A nanobody against a bacterial toxin, one replacement at a time

The target is a bacterial toxin: MAFYWNEDKNKQLKNQRAISFERIVVAIEEGHLIDVFENPNKEKYQNQLIMIVDIDGYAVCVPCVKEDNGDYFLKTLFPSRKYTKVYDLGGNK

The starting binder is a nanobody (VHH): EVQLVESGGRLVRTGGSLRLSCAASGFTVSDYNMGWFRQAPGKEREVVAAIGAFTDITWHADFVKGRFTISRDNAKNTVYLQMNSLKPEDTAVYYCAATRSGSGGRFFDYDYWGQGTQVTVSS

Folding the sequences together gives this model.
């Protein structure tokens, strides 16, 4: 199983949010994957999963697609105040 | 009704191998975050390994890394813990645990627990 992504998107995320896909992979390996669920908007995002990853006490949502070979394509990431509250993450811990 | 039933715990010698099973009923294991925990006498319960809902993404504690492997068989609705290179310090009651994905339950913070299965590793 491997994670992969579009590198141009990764560069944008580093510049815009100071979070990279590499940081996400490290966090998952360190045990900070909080939840995985199907994207609620199944009409538009069929077969898309949302990973919730704890980055420094804040929930980061990572839309991804599981491919037939068992690899995961990471599409984007965004921090979420909603999910930080839902999962009762510390925010400043 | 959600139920988790562990099995496979027994006495084994140091260096031996053992596979634990967690049969689930009342829910589909692939919709749940699943984990294995253990508790030795006089010690706090500790997480051993976990597997995420909808995925084959797994996590293993450092003290078992390279020796234990969590897996899931969706057709049998069962989660496994393959335990290799067993040591006396692995002696504990092992618990299977689950929480529903997307319900606000966290990976490693589980709502449902099995009864446990005893693993004893002799010198």
């Amino acid at each position: 199983m491997a994670f992969y992504w579009n590198e141009d998107k990764n560069k944008q995320l580093k510049n815009q949010r100071a979070i990279s896909f590499e940081r996400i992979v490290v966090a998952i390996e360190e045990g900070h994957l909080i939840d995985v669920f199907e994207n609620p908007n199944k009409e538009k995002y069929q077969n898309q999963l949302i990973m919730i990853v704890d980055i420094d006490g804040y929930a980061v949502c990572v839309p991804c697609v599981k491919e037939d070979n068992g690899d995961y394509f990471l599409k984007t990431l965004f921090p979420s105040r909603k999910y930080t509250k839902v999962y009762d993450l510390g925010g400043n811990k | 009704e959600v139920q988790l039933v562990e099995s496979g715990g027994r006495l084994v010698r140091t260096g031996g191998s053992l596979r634990l099973s967690c049969a689930a009923s009342g829910f589909t294991v692939s919709d749940y975050n699943m984990g294995w925990f253990r508790q030795a006498p006089g010690k706090e319960r500790e997480v051993v390994a976990a597997i995420g809902a909808f995925t084959d993404i797994t996590w293993h504690a450092d003290f078992v890394k390279g020796r234990f492997t969590i897996s899931r068989d969706n057709a049998k609705n069962t989660v496994y813990l393959q335990m290799n290179s067993l040591k006396p310090e692995d002696t504990a009651v092992y618990y299977c645990a689950a929480t529903r994905s997307g319900s606000g339950g966290r990976f490693f913070d589980y709502d449902y627990w099995g009864q446990g299965t005893q693993v004893t590793v002799s010198s």

The site centres on a strand of the toxin running from Ile34 to Glu38, together with the loop before it and residues from neighbouring strands and the N-terminus. The nanobody's CDR2 covers a largely hydrophobic surface that includes the toxin's Phe3, Leu33, Val36, Phe37, Leu49 and Tyr72, while CDR1 and CDR3 form hydrogen bonds along the central strand. Residues are numbered sequentially along each chain, without an antibody numbering scheme. All structures and binding outcomes here come from computation, and none has been measured.

The first step, T55R, replaces a CDR2 threonine that rests against the toxin's Val36 and Tyr72. Predicted affinity falls. The variant cannot be placed reliably on the toxin, so its contacts are unknown, but a long, charged arginine is probably too large for a space that suits threonine.

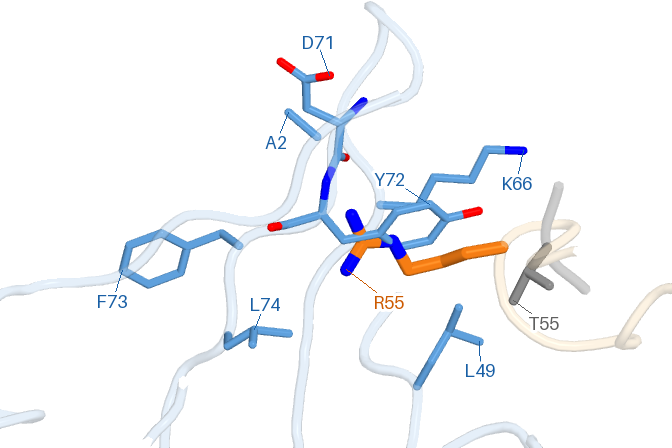
T55R, with the variant laid onto the earlier pose, showing the old side chain in gray, the new one in orange and toxin residues including Leu49, Lys66 and Tyr72 in blue. Each close-up shows one of several predicted models, with close polar atoms joined by dashes; the text counts only contacts that most of the models share.

In CDR1, N33I replaces an asparagine that is hydrogen-bonded to the toxin's Asp35. This variant ranks lower than the starting design, and its binding mode is uncertain. Isoleucine has no side-chain donor, so it would presumably leave the carboxylate facing hydrocarbon in place of a polar partner.

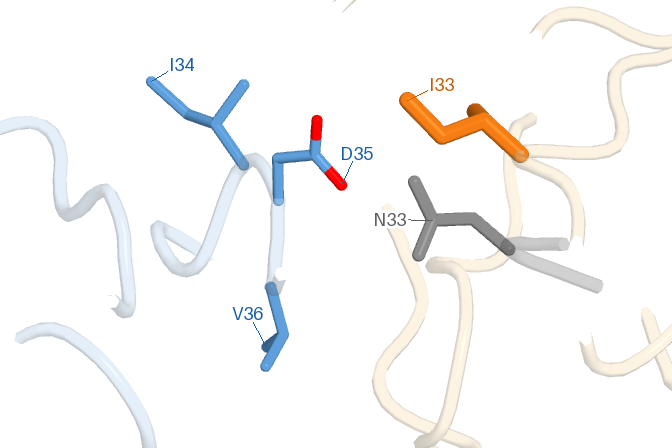
N33I beside the toxin's Ile34, Asp35 and Val36.

F54S changes the CDR2 ring that lies against the toxin's Phe37, Glu38 and Leu49. The replacement is predicted to be damaging. No dependable complex emerges, though the likely cost is the loss of a broad nonpolar surface that serine cannot supply.

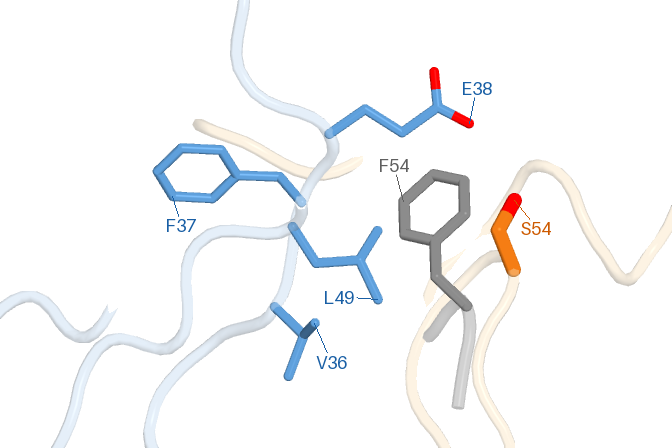
F54S with the toxin's Val36, Phe37, Glu38 and Leu49.

D56G acts on a CDR2 aspartate that forms a salt bridge with the toxin's Lys66 and, through its backbone, a hydrogen bond to Tyr72. The result is a poorer predicted binder with no well-defined pose. Glycine both removes the charge and loosens the backbone, and either effect could be responsible.

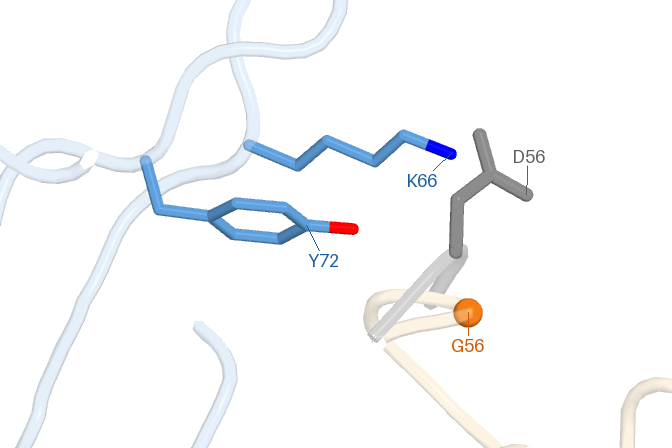
D56G, with the variant laid onto the earlier pose, near the toxin's Lys66 and Tyr72.

With F54W, the phenylalanine touching the toxin's Phe37, Glu38 and Leu49 becomes a larger aromatic residue. The variant ranks below the starting design. Its placement is too doubtful to read contacts from, but the comparison with serine suggests that shape matters: a single ring fits here, and the fused rings of tryptophan may not.

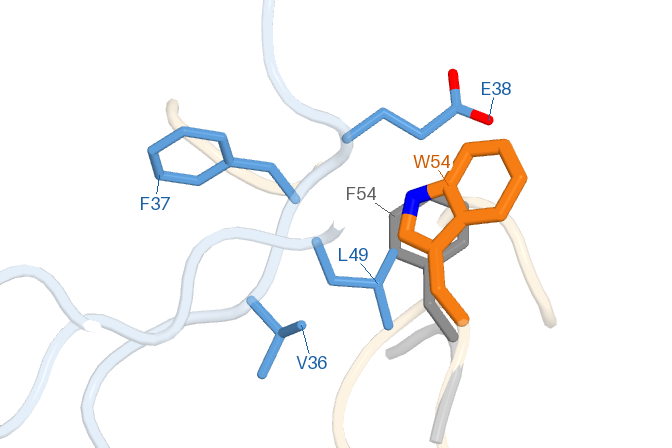
F54W with the toxin's Val36, Phe37, Glu38 and Leu49.

In CDR3, S101D replaces a serine that hydrogen-bonds to the backbone of the toxin's Val36. Predicted affinity falls, and the geometry of the complex is unresolved. Aspartate may be too large so close to the strand, and it would also bring negative charge near the toxin's Asp35.

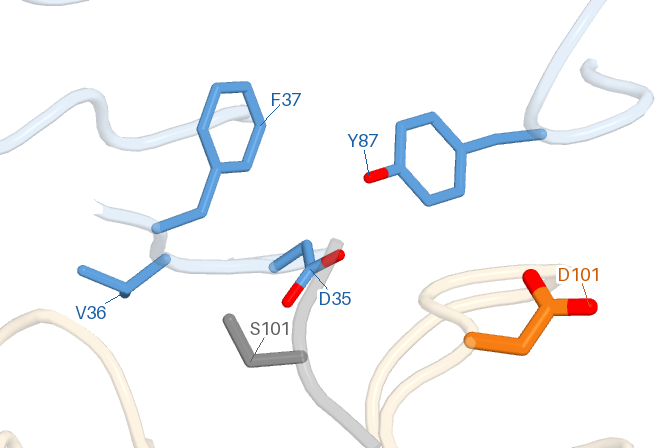
S101D, with the variant laid onto the earlier pose, beside the toxin's Asp35, Val36, Phe37 and Tyr87.

S101R gives the opposite charge to the same serine, the partner of the toxin's Val36 backbone. It too is predicted to be damaging, again without a trustworthy pose. Since neither charge helps, size is the more plausible common cause. The starting design remains the best design so far.

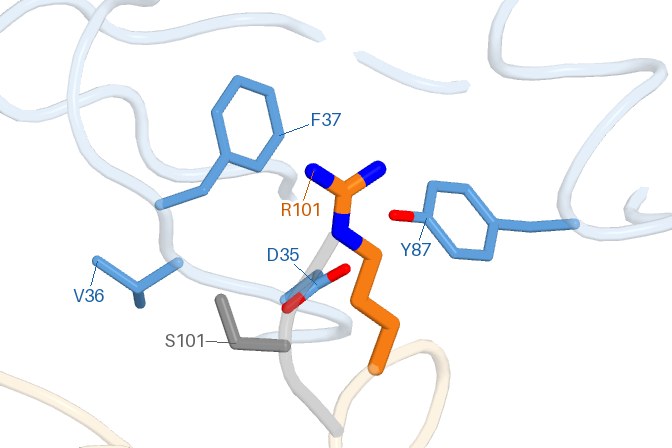
S101R beside the toxin's Asp35, Val36, Phe37 and Tyr87.

The next step, G52A, adds a methyl group to a CDR2 glycine that has no steady contact with the toxin. Predicted affinity rises sharply, and the variant becomes the best design so far. Ala52 only grazes the toxin's Leu33 and Val36, which seems too little to explain so large a gain. Alanine allows fewer backbone conformations than glycine, so it may hold CDR2 in a shape that presents the neighbouring side chains well.

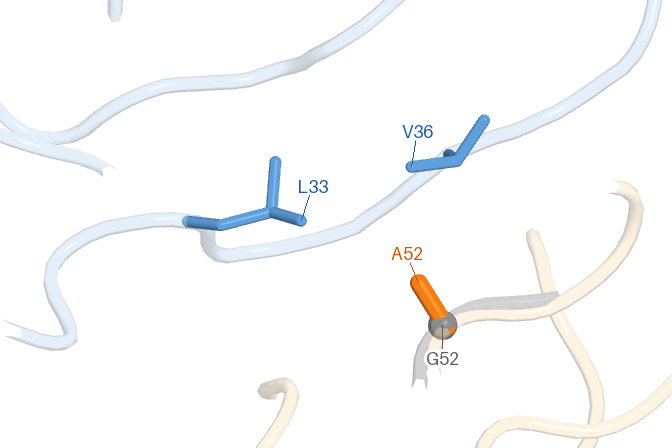
G52A near the toxin's Leu33 and Val36.

On the design carrying Ala52, T99K replaces a CDR3 threonine that also lacks a steady partner on the toxin. The modelled interface improves, and Lys99 is carried forward. The lysine makes no lasting contact itself, but contacts change farther along the loop. The binder's Gly105 gains a backbone-to-backbone hydrogen bond with the toxin's Val86, and its Arg106 leaves the toxin's Ile34 to lie against Asp88 and form a salt bridge there. The binder's Phe107 loses its backbone hydrogen bond with Ile34. The benefit thus appears indirect, perhaps arising from a different preferred shape of CDR3.

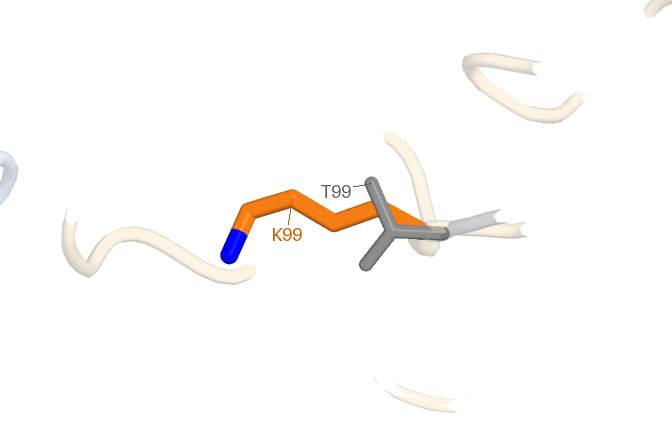
T99K, with no toxin residue close enough to be drawn.

G104A alters a CDR3 glycine that only brushes the toxin's Asp35, Val86 and Tyr87. The replacement is predicted to be tolerated, without a clear gain, and is not kept. Ala104 settles against the toxin's Val86, so there seems to be room for a methyl group but little reward for it.

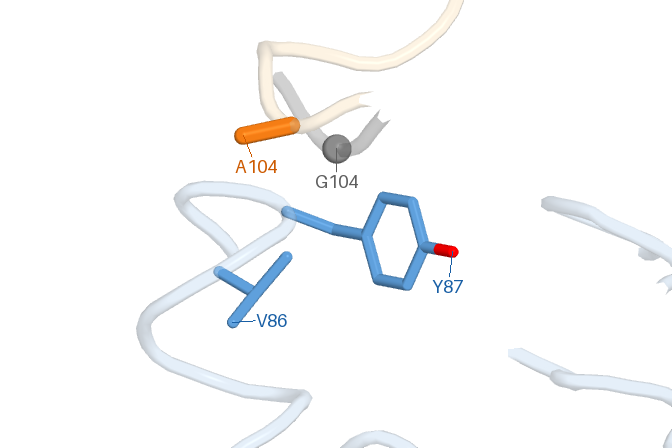
G104A next to the toxin's Val86 and Tyr87.

F107R exchanges the CDR3 phenylalanine lying on the toxin's Leu33 and Ile34 for arginine. The variant ranks higher, and Arg107 joins Ala52 and Lys99 in the best design so far. The arginine retains the packing against Leu33 and Ile34 and adds hydrogen bonds to the toxin's backbone at Gly31 and Leu33. Its mixed chemistry probably suits this spot: the aliphatic stem can cover hydrophobic side chains while the guanidinium group donates to backbone carbonyls, which a phenyl ring cannot do.

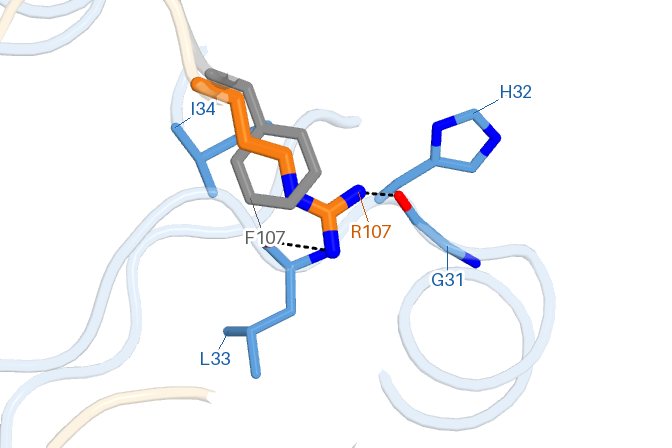
F107R with the toxin's Gly31, His32, Leu33 and Ile34.

G102L places a branched side chain on a CDR3 glycine whose backbone hydrogen-bonds to the toxin's Asp35. Predicted affinity is essentially unchanged, and glycine stays. Leu102 preserves the bond and adds contact with the toxin's Phe37. The useful part of this position appears to be its main chain.

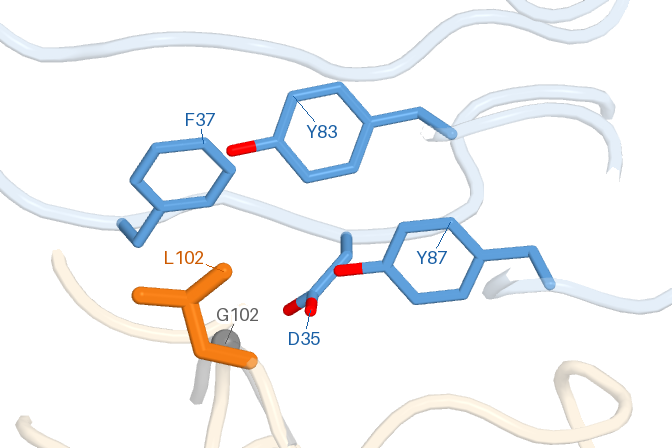
G102L among the toxin's Asp35, Phe37, Tyr83 and Tyr87.

In CDR2, A53W enlarges an alanine that lightly touches the toxin's Val36. The modelled interface deteriorates severely. Trp53 finds no steady contact, and the binder's Asp56 loses its salt bridge to the toxin's Lys66, which instead bonds to the backbone of the binder's Phe54. The bulky indole probably disturbs the loop while contributing no packing in return.

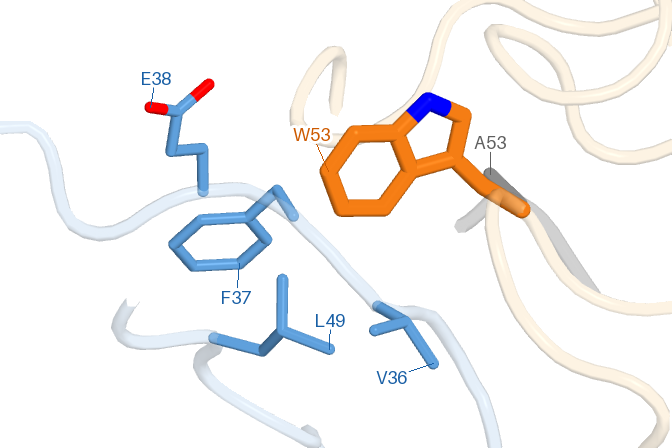
A53W with the toxin's Val36, Phe37, Glu38 and Leu49.

S101R is now made in the design carrying Ala52, Lys99 and Arg107, where the serine still bonds to the backbone of the toxin's Val36. The variant is a far poorer predicted binder. Arg101 lies against the toxin's Val36 and Phe37 without the serine's hydrogen bond, and the binder's Asp56 loses its backbone bond to the toxin's Tyr72. A change as distant as CDR2 suggests that a large residue here alters how the nanobody is seated.

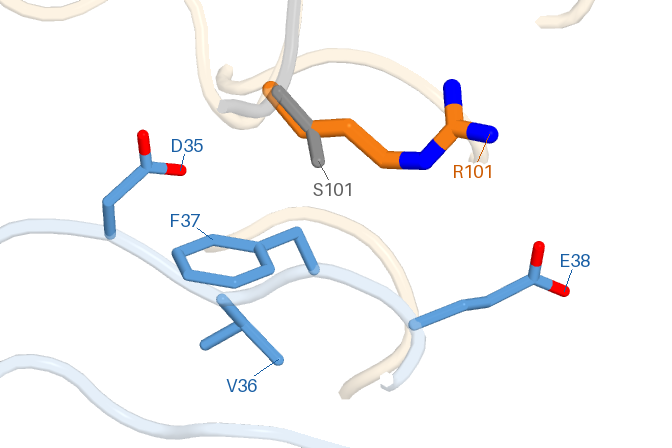
S101R along the toxin's Asp35, Val36, Phe37 and Glu38.

T55Y puts an aromatic ring in place of the threonine that contacts the toxin's Val36 and Tyr72. Predicted affinity falls steeply. Tyr55 keeps those partners and reaches the toxin's Leu49, but its neighbours are affected. The binder's Asp56 loses its links to the toxin's Lys66 and Tyr72, and the binder's Ile57 trades contact with Tyr72 for the toxin's Ile28. As with arginine at this position, excess bulk is the likely problem.

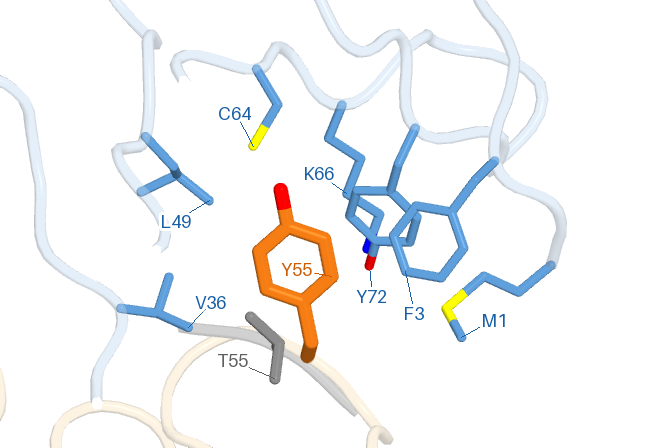
T55Y among toxin residues including Val36, Leu49, Lys66 and Tyr72.

G105I replaces the CDR3 glycine whose backbone pairs with that of the toxin's Val86. The replacement is predicted to be strongly damaging. Ile105 pairs with the backbone of the toxin's Ile34 instead, and the backbones of the binder's Ser103 and Gly104 bond to the toxin's Asp35, while Arg106 loses both its packing and its salt bridge with the toxin's Asp88. In CDR2, Ile57 gains contact with the toxin's Met51 and Phe54 loses it with Val36. A beta-branched residue probably cannot adopt the glycine's conformation, and the new bonds do not appear to compensate for the rearranged loop.

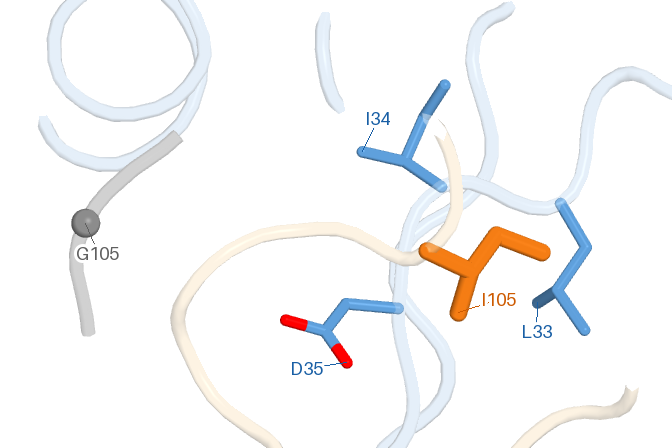
G105I, with the old binder laid onto the new pose, beside the toxin's Leu33, Ile34 and Asp35.

F54Y adds a hydroxyl to the ring that, in the best design so far, contacts the toxin's Val36, Phe37, Glu38 and Leu49. The two designs rank about level, and phenylalanine is retained. Tyr54 has the same partners. Taken with the serine and tryptophan variants of the starting design, this points to a preference for a single six-membered ring.

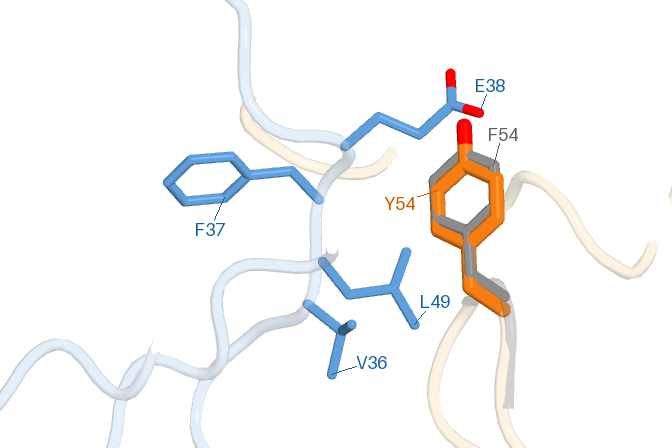
F54Y with the toxin's Val36, Phe37, Glu38 and Leu49.

I57F changes the CDR2 isoleucine that sits among the toxin's Met1, Phe3, Leu33 and Tyr72. It is predicted to be tolerated, but offers no advantage and is not adopted. Phe57 keeps these contacts and extends to the toxin's Ile28. The binder's Phe54 gains a backbone bond to the toxin's Lys66, and its Ser101 gains contact with Phe37, while Asp56 loses its bonds to the toxin's Lys66 and Tyr72. Gains and losses may cancel. The result also cautions against blaming earlier declines solely on broken Asp56 contacts.

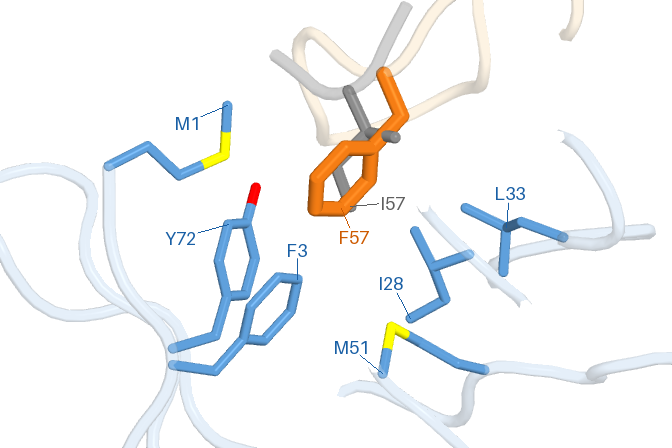
I57F among the toxin's Met1, Phe3, Ile28, Leu33, Met51 and Tyr72.

G102K gives a long, charged side chain to the glycine whose backbone bonds to the toxin's Asp35. Predicted affinity holds about steady, and the replacement is not kept. Like leucine, Lys102 maintains the backbone bond and leans on the toxin's Phe37. The binder's Ser101 loses its hydrogen bond to the toxin's Val36 at no evident net cost, which suggests that the serine's small size matters at least as much as that bond.

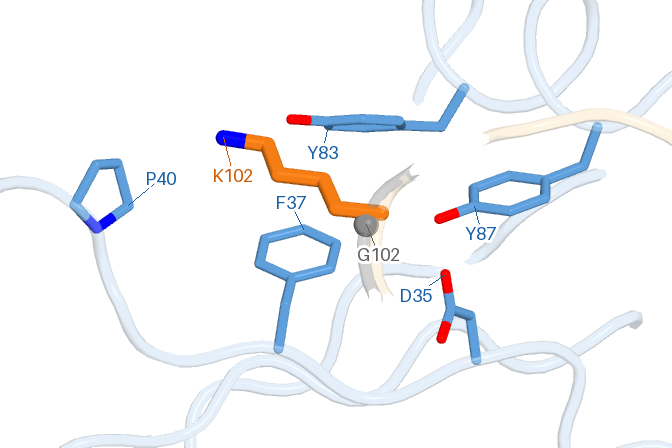
G102K among the toxin's Asp35, Phe37, Pro40, Tyr83 and Tyr87.

The best design overall carries G52A+T99K+F107R. It ranks far higher than the starting design, and its interface is modelled with confidence. Its sequence is: EVQLVESGGRLVRTGGSLRLSCAASGFTVSDYNMGWFRQAPGKEREVVAAIAAFTDITWHADFVKGRFTISRDNAKNTVYLQMNSLKPEDTAVYYCAAKRSGSGGRRFDYDYWGQGTQVTVSS

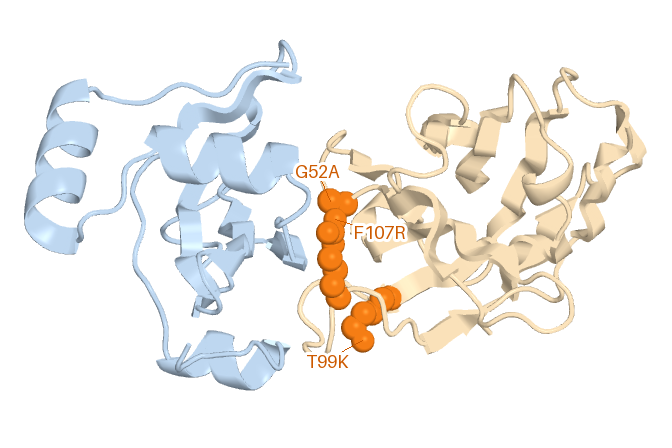
The whole final complex, with the toxin in pale blue, the nanobody in pale orange and the side chains that differ from the start as orange spheres.

Against this toxin, the predictions favor a closely fitted CDR2 over the hydrophobic surface. In the binder, that means alanine in preference to glycine at position 52, a small residue at 53, phenylalanine or tyrosine at 54 and a compact threonine at 55. Aspartate is preferred to glycine at 56, opposite the toxin's Lys66, and either isoleucine or phenylalanine serves at 57.

Along the central strand and beside it, the predictions favor polar partners. The binder's Asn33 and the backbone at position 102 engage the toxin's Asp35, a small serine fits at 101, and Arg107 combines packing with hydrogen bonds to the toxin's backbone. Lys99 and Gly105 appear to support the CDR3 shape that reaches the toxin's Val86 and brings Arg106 to its Asp88. Binder positions 102 and 104 accept the side chains tried there without benefit. The replacements to avoid are those that add bulk at 53, 55, 101 or 105, remove the ring at 54 or enlarge it to an indole, or strip the polar side chain from 33 or 56, even where the model shows new contacts in exchange.